Nanobody substitutions against a DUF4240 domain protein

The target was a DUF4240 domain-containing protein from Mitsuaria sp. WAJ17, possibly one domain of a longer chain. Its site was a surface of helices and loops that mixed acidic and aromatic side chains.

Target sequence: MSEDQFWALIDAARREAGDNLDERVSALGRQLHALSLEGIQAFQNQYDRCIHQAYRWDLWGAAYLMNGGCSDDGFLYFCHWLISEGRARFQATLADPDSLAEIPRRDYFDLELFAYEAPKAFEAKGGGELERDYNIELATPEGEEWDEDELPKLFPRLAAKYAS

Starting nanobody sequence: EVQLVESGGGLVQAGGSLRLSCAASGSIISENNMRWYRQAPGKQRELVASINPRGITSYVDSVKGRFTISRDNAENTLYLQMNSLKPEDTAVYYCWDDPRRRGSPGYWGQGTQVTVSS

Modelled complex:
């Protein structure tokens, strides 16, 4: 599965579900169930690479401002939400995390369930446990670790939008 | 030290109700993302319900309309009201506390058993 094919599935789920995050999960699940076991595995490999690309201190700083604090697990769940927003938003965010100020406000940015759709489809189709190409738990985030008081300077648009 | 103590589990007939409690200490649950997870024998732990600091709730589809997550901030206690219980709801139910702080992995309770008989 190419990167283009991967994002075509994610973007299709987002187009179908719009801003309804629960429906994004369901829509992705339906698409993955139509794939072969090999296709689901290839999807997961691309998904894990997206998580690795997002595993950065600056994105964690953005998530910290947007969610009013962000634990280690909270940041992973934020990254699952970010992927679910589609290719254009994912790439814009990697280039400039402060651009997330353009996204409509939500109470909380978290889509943990999005991460489970490929493993669930793989198991349901008789594949057993999905293999994972992951180093995320063994890696530190890329970039410069921040202090909380630096975040408004690093992300002025997000700080202005999510202050209070 | 954060401690979460679940209670209220037990044996109940299908169609019955139970109310689970999670008493927290060392953490202020009104400031955190709080969740209920469950794990049936031989299965992965799955999210059931969540409540955020603003009181916004979400549920997995299989429990929507039957389960209600809530909290009592004065008692620092999280609840799960479970109605119209089904045998497939049989699991150990876990309280989970996300303090929303960097360097914190979140905290788990010990679990409480819910068994739904036909």
């Amino acid at each position: 599965m190419s990167e283009d094919q991967f994002w075509a599935l994610i973007d299709a789920a987002r187009r179908e579900a719009g801003d309804n995050l629960d429906e994004r999960v369901s829509a992705l699940g339906r698409q993955l169930h139509a794939l072969s076991l090999e296709g689901i595995q290839a999807f997961q490999n691309q998904y894990d690479r997206c998580i690795h690309q997002a595993y950065r201190w600056d994105l964690w700083g953005a998530a910290y401002l947007m969610n009013g604090g962000c634990s280690d697990d909270g940041f992973l769940y934020f990254c699952h939400w970010l992927i679910s927003e589609g290719r254009a938003r994912f790439q814009a965010t990697l280039a400039d995390p402060d651009s997330l100020a353009e996204i409509p406000r939500r109470d909380y940015f978290d889509l943990e369930l999005f991460a489970y759709e490929a493993p669930k489809a793989f198991e349901a189709k008789g594949g057993g446990e999905l293999e994972r190409d992951y180093n995320i738990e063994l890696a530190t985030p890329e970039g410069e670790e921040w202090d909380e008081d630096e975040l408004p300077k690093l992300f002025p648009r997000l700080a202005a939008k999510y202050a209070s | 030290e954060v401690q979460l103590v679940e209670s209220g589990g037990g044996l109940v007939q299908a169609g019955g109700s139970l109310r689970l409690s999670c008493a927290a200490s060392g953490s202020i649950i009104s400031e955190n993302n709080m969740r209920w997870y469950r794990q049936a024998p031989g299965k992965q732990r799955e999210l059931v319900a969540s409540i955020n600091p603003r009181g916004i709730t979400s549920y997995v589809d299989s429990v929507k309309g039957r389960f209600t997550i809530s909290r009592d901030n004065a008692e620092n206690t999280l609840y799960l009201q479970m109605n119209s219980l089904k045998p497939e709801d049989t699991a150990v139910y876990y309280c989970w506390d996300d303090p929303r702080r960097r360097g914190s992995p979140g905290y788990w309770g010990q679990g409480t058993q819910v068994t739904v008989s036909s």

All structures and binding effects here were computed, and none was measured. Numbering runs sequentially along each chain, without an antibody scheme. Each trial altered the template, the best design up to that point, so substituted positions always belong to the binder.

Trial 1 changed N to D at position 33 in CDR1, N to R at 52 in CDR2, and R to P at 102 in CDR3. N33 had hydrogen bonded to target Y108, N52 had grazed target D107, and R102 had lain against target W57, W60 and W146 while pairing with E145. Predicted binding was better than the starting design's, and this became the template. R52 met target Y108 and formed a salt bridge with D110, while P102 nestled against target W60, Y64 and W146. The new charge pair and proline's fit among aromatic rings may have outweighed the lost bonds and D33's proximity to acidic D110.

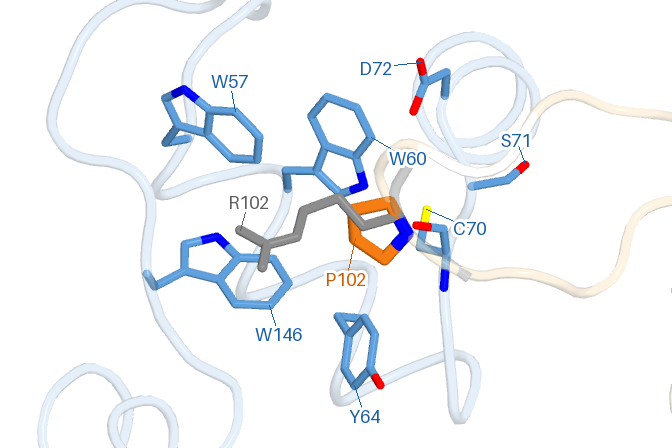
R to P at 102 near target W57, W60, Y64 and W146, with the old side chain gray, the new orange and target residues blue. Only one of the repeated predictions is pictured each time, with dashes for its possible hydrogen bonds; the text follows the consensus of the predictions, so the two can differ.

Trial 2 changed P to F at position 53 and R to K at 54, both in CDR2. P53 had rested on target Y108, and R54 had bonded to the target's D107 backbone, close to its positive R105. The variant was predicted to attach more firmly and became the template. F53 stayed on Y108, while K54 only brushed D107. A broader ring contact or less charge repulsion could explain the gain.

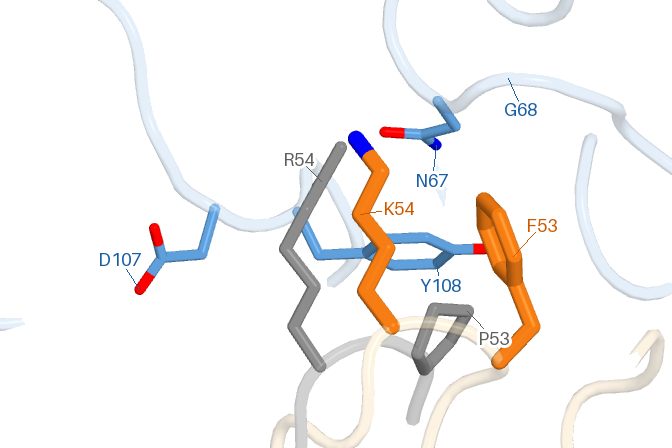
P to F at 53 and R to K at 54, with target D107 and Y108.

Trial 3 changed D to P at position 33 and R to S at 52. Both old residues had touched target Y108, and R52 had paired with D110. The substitutions made predicted binding far weaker. No reliable pose emerged, though neither replacement could be expected to supply arginine's charge or reach.

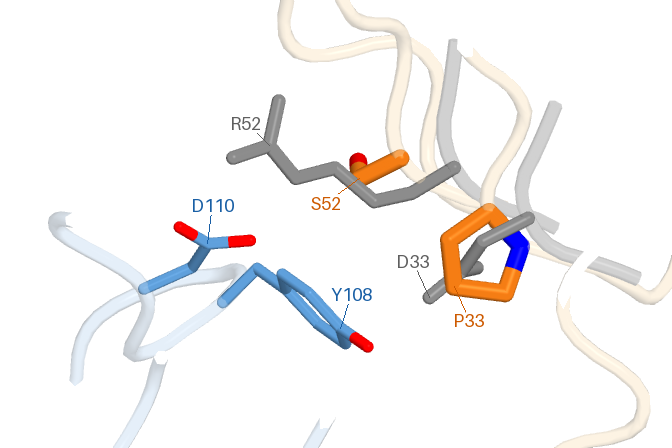
D to P at 33 and R to S at 52, with target Y108 and D110.

Trial 4 changed R to I at position 35 in CDR1 and P to Y at 102. R35 had touched target Y77 and paired with D110 and E112, while P102 had sat in the target's aromatic cluster around W60. The computed effect was strongly unfavorable. The binder could not be placed with confidence. Tyrosine may have crowded the cluster, but the two effects could not be separated.

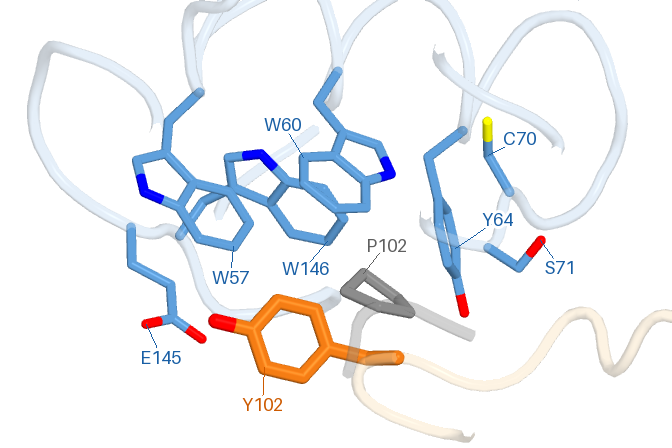
P to Y at 102, laid onto the template's pose, with target W57, W60, Y64 and W146.

Trial 5 changed I to Y at position 56 in CDR2 and D to P at 98 in CDR3. I56 had leaned on target D107, and D98 had hydrogen bonded to target S71. The changes sharply decreased predicted affinity and left the pose uncertain. Proline cannot make that side-chain bond and might also have distorted the loop.

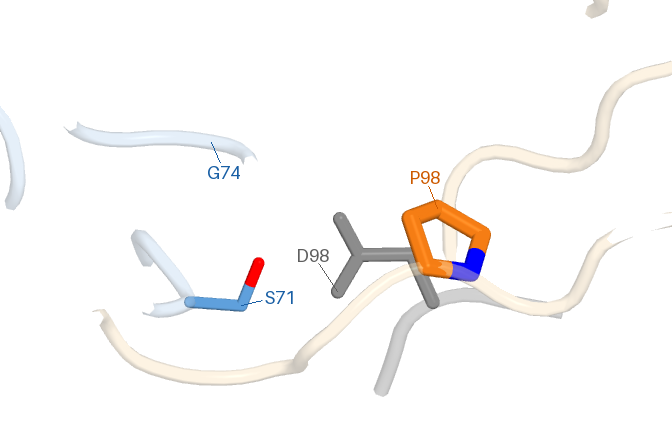
D to P at 98, laid onto the template's pose, with target S71 and G74.

Trial 6 changed R to N at position 35 and D to E at 98, replacing the partners of target Y77, D110 and E112 and of target S71, respectively. The binder was predicted to be looser than the template. N35 made no lasting contact, although binder R52 took over Y77 and E112. E98 kept the S71 bond but pressed against target D73, so repulsion between acids may have contributed.

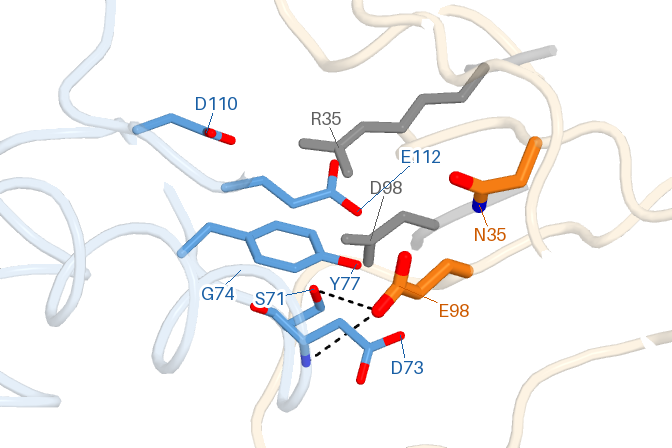
R to N at 35 and D to E at 98, with target S71, D73, Y77, D110 and E112.

Trial 7 changed R to N at position 52 and G to D at 106 in CDR3. R52 had engaged target Y108 and D110, whereas G106 had no steady partner. Predicted binding was far worse than the template's. N52 kept Y108 but lost the salt bridge, and D106 sat near target D73. Both changes made the binder more negative, which probably suited this acidic surface poorly.

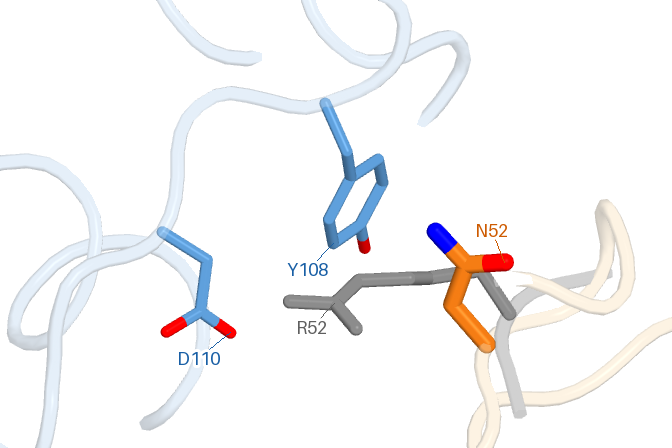
R to N at 52, with target Y108 and D110.

Trial 8 changed P to N at position 105 and G to A at 106, two CDR3 residues without steady target contacts. The variant was expected to attach more firmly and became the template. N105 lay against target D73, and the A106 backbone hydrogen bonded to it. Engaging this acid without adding negative charge plausibly helped, as might new bonds from binder R52 to the target backbone at N67 and D107.

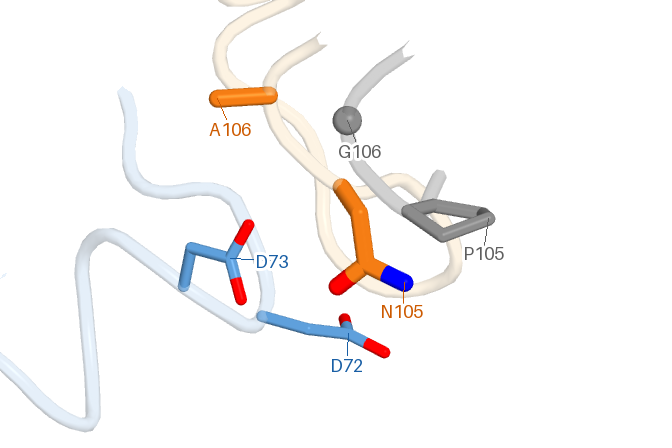
P to N at 105 and G to A at 106, with target D72 and D73.

Trial 9 changed D to T at position 33 and R to F at 52. D33 had only skimmed target Y108, while R52 had rested on it and made those two backbone bonds. The substitutions made predicted binding far weaker, with no dependable pose. Phenylalanine offers bulk without charge or hydrogen bond donors, a possible reason.

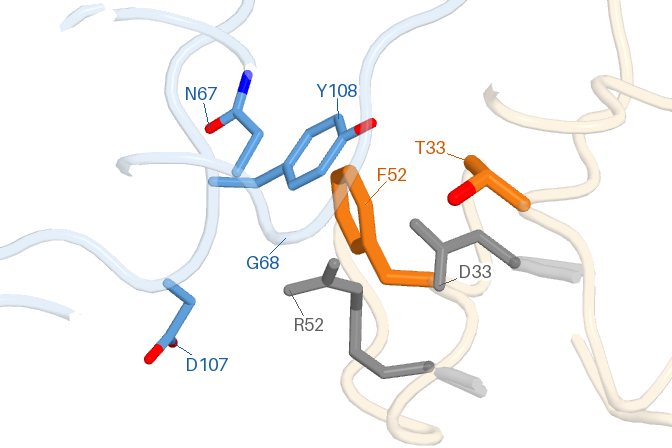
D to T at 33 and R to F at 52, with target N67, D107 and Y108.

Trial 10 changed R to D at position 52 and R to K at 100 in CDR3. R52 had contacted target N67, D107 and Y108, and R100 had held the target loop from G68 to C70. The computed effect was strongly unfavorable. K100 preserved the loop contacts, whereas D52 made no stable contact, making the charge reversal the likelier cause.

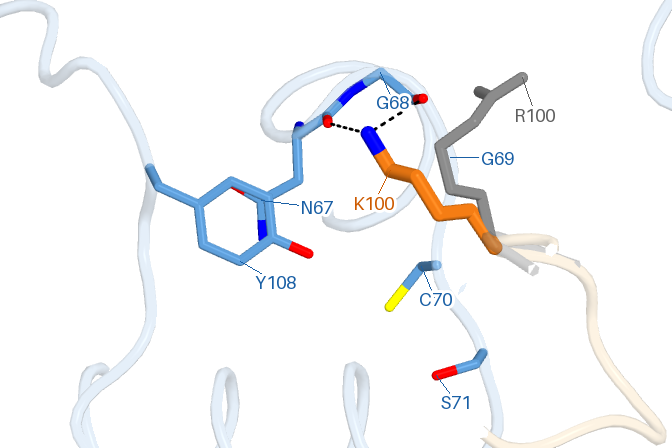
R to K at 100, with target N67, G68, G69 and C70.

Trial 11 changed R to S at position 52, N to S at 105 and A to D at 106. R52 had those same partners, and the other two had engaged target D73. Predicted affinity decreased greatly, and the pose moved. S52 kept only target Y108, S105 lost contact, and D106 placed its charge near D73 without the backbone bond. Lost hydrogen bonds and repulsion probably combined.

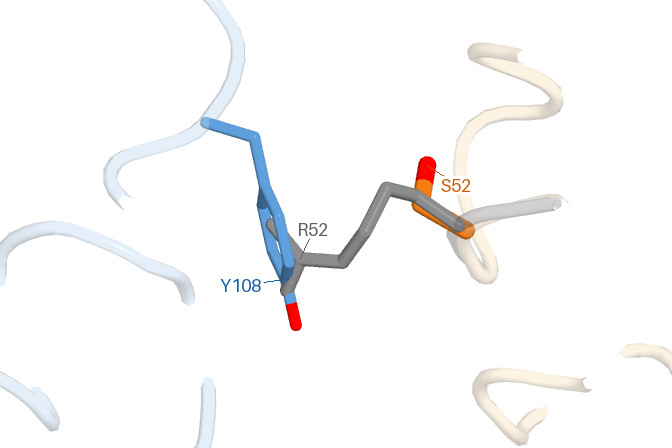
R to S at 52 beside target Y108, with the old binder laid onto the new pose.

Trial 12 changed R to P at position 35 and S to L at 58 in CDR2. R35 had paired with target D110, and S58 had no regular partner. The binder was predicted to be tighter and became the template. In a shifted pose, P35 made no steady contact, L58 settled on target L113, and binder R52 paired with target D110 and E112. The leucine contact may have added hydrophobic burial while R52 covered the acids.

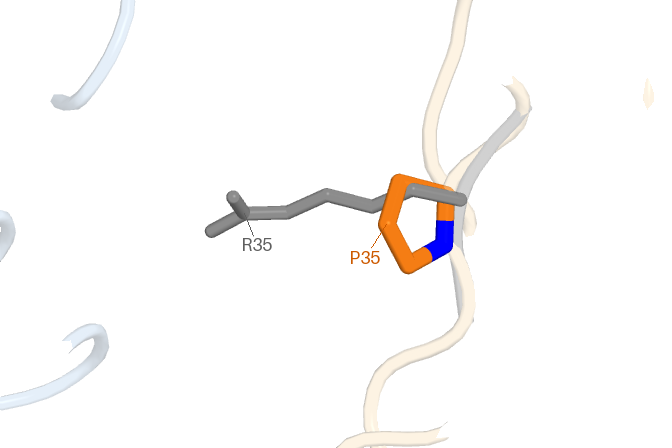
R to P at 35, with the old binder laid onto the new pose and no target residue close enough to draw.

Trial 13 changed D to I at position 33, Y to L at 59 in CDR2 and G to H at 103 in CDR3. D33 had hydrogen bonded to target Y108, Y59 had grazed target L113, and the G103 backbone had bonded to target D72. Predicted binding was far worse than the template's. H103 kept its bond and added target W57 and E145, but I33 lost its hydrogen bond and L59 made no contact. These losses, and a broken salt bridge from binder D61 to target K120, may have outweighed the additions.

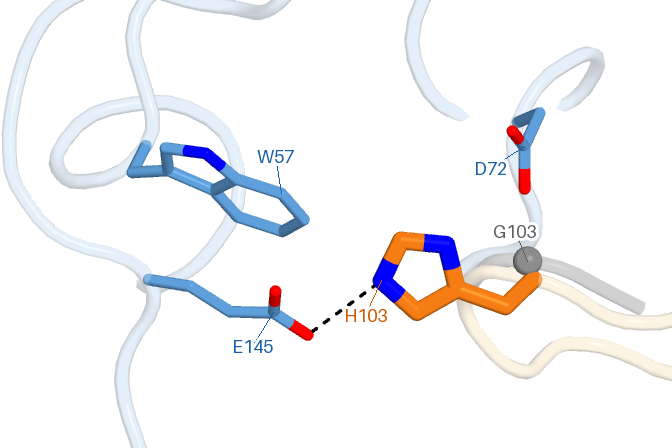
G to H at 103, with target W57, D72 and E145.

Trial 14 changed K to V at position 54 and S to L at 104 in CDR3. K54 had bonded to the target's D107 backbone, and S104 had brushed target S71 and D72. The variant was predicted to attach much less firmly. V54 touched target Y108 instead, L104 found no partner, and binder D33 lost Y108. Hydrophobic side chains perhaps suited these polar surroundings poorly.

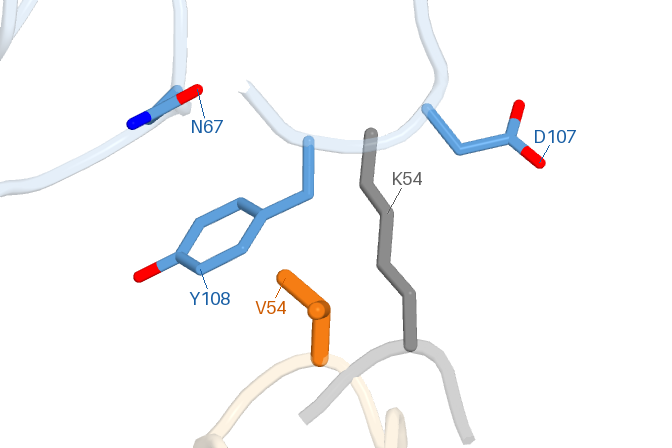
K to V at 54, with target N67, D107 and Y108.

Trial 15 changed R to K at position 52 and F to P at 53. Both had rested on target Y108, with R52 also reaching Y77, D110 and E112. The substitutions made predicted binding far weaker. K52 kept both salt bridges but lost Y77, and P53 still touched Y108. Charge alone seemed insufficient, and the flat faces of arginine and phenylalanine may have mattered.

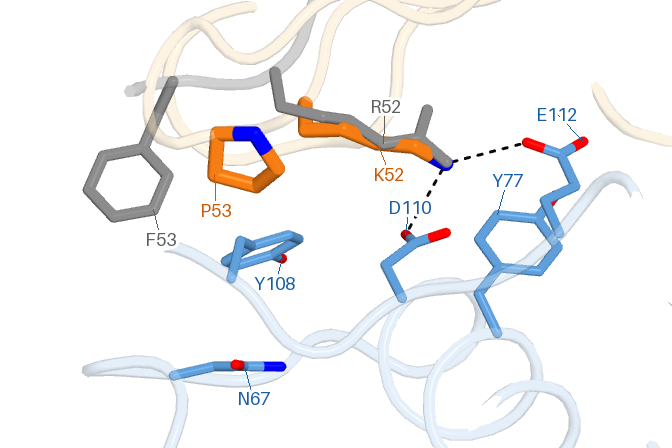
R to K at 52 and F to P at 53, with target Y77, Y108, D110 and E112.

Trial 16 changed I to V at position 56, D to Y at 98 and S to G at 104. I56 had lain on target Y108, D98 had bonded to target S71, and S104 had made only glancing contacts. The computed effect was strongly unfavorable. The pose shifted, Y98 traded S71 for target D73, and G104 merely grazed target D72. V56 and binder D33 both drew away from Y108, which may explain part of the loss.

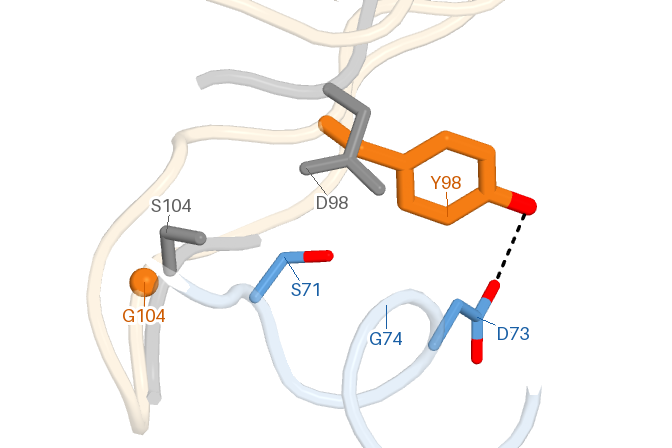
D to Y at 98 and S to G at 104, with target S71, D73 and G74.

Trial 17 changed F to L at position 53 and R to L at 101 in CDR3. F53 had rested on target Y108, and R101 had bonded to target Y64 and paired with E148. Predicted affinity decreased greatly, and no trustworthy pose remained. Leucine can supply neither an aromatic face nor a salt bridge, so either change could have been responsible.

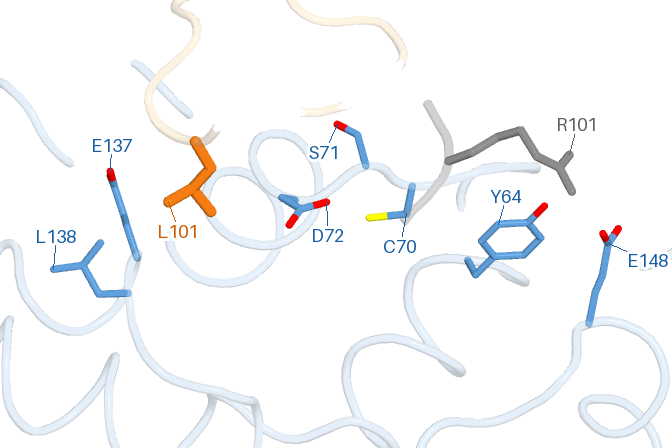
R to L at 101, laid onto the template's pose, with target Y64 and E148.

The best design came from trial 12 and carried the substitutions of trials 1, 2, 8 and 12. Its predicted binding was far better than the starting design's, with a confidently modelled interface.

Final nanobody sequence: EVQLVESGGGLVQAGGSLRLSCAASGSIISENDMPWYRQAPGKQRELVASIRFKGITLYVDSVKGRFTISRDNAENTLYLQMNSLKPEDTAVYYCWDDPRRPGSNAYWGQGTQVTVSS

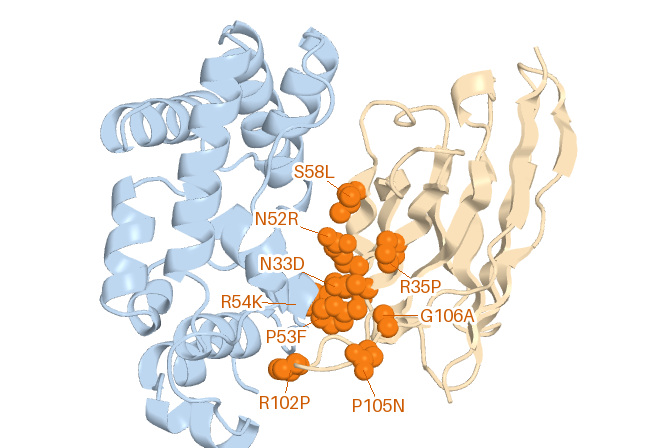
The final complex, with the target pale blue, the binder pale orange and side chains that differ from the start as orange spheres.

The predictions favored a binder that surrounded target Y108, using polar D33, aromatic F53, hydrophobic I56 and, most consistently, R52, which also reached target Y77, D110 and E112. Every variant replacing R52 fared far worse, although each carried another substitution. Nearby, they favored K54 on the target's D107 backbone and hydrophobic L58 on target L113, a setting in which binder R35 was dispensable.

In CDR3, they favored short, polar D98 at target S71, a long basic residue at 100 along the target's N67 to C70 backbone, and R101 at target Y64 and E148. Compact P102 suited the aromatic cluster, the G103 backbone met target D72, and neutral residues were preferred at 105 and 106. They argued against an acid at 52, added or lengthened acids near target D73, and hydrophobic replacements for the polar contacts at 33, 54 and 101. Because no substitution was tried alone, these preferences remain inferences from combinations.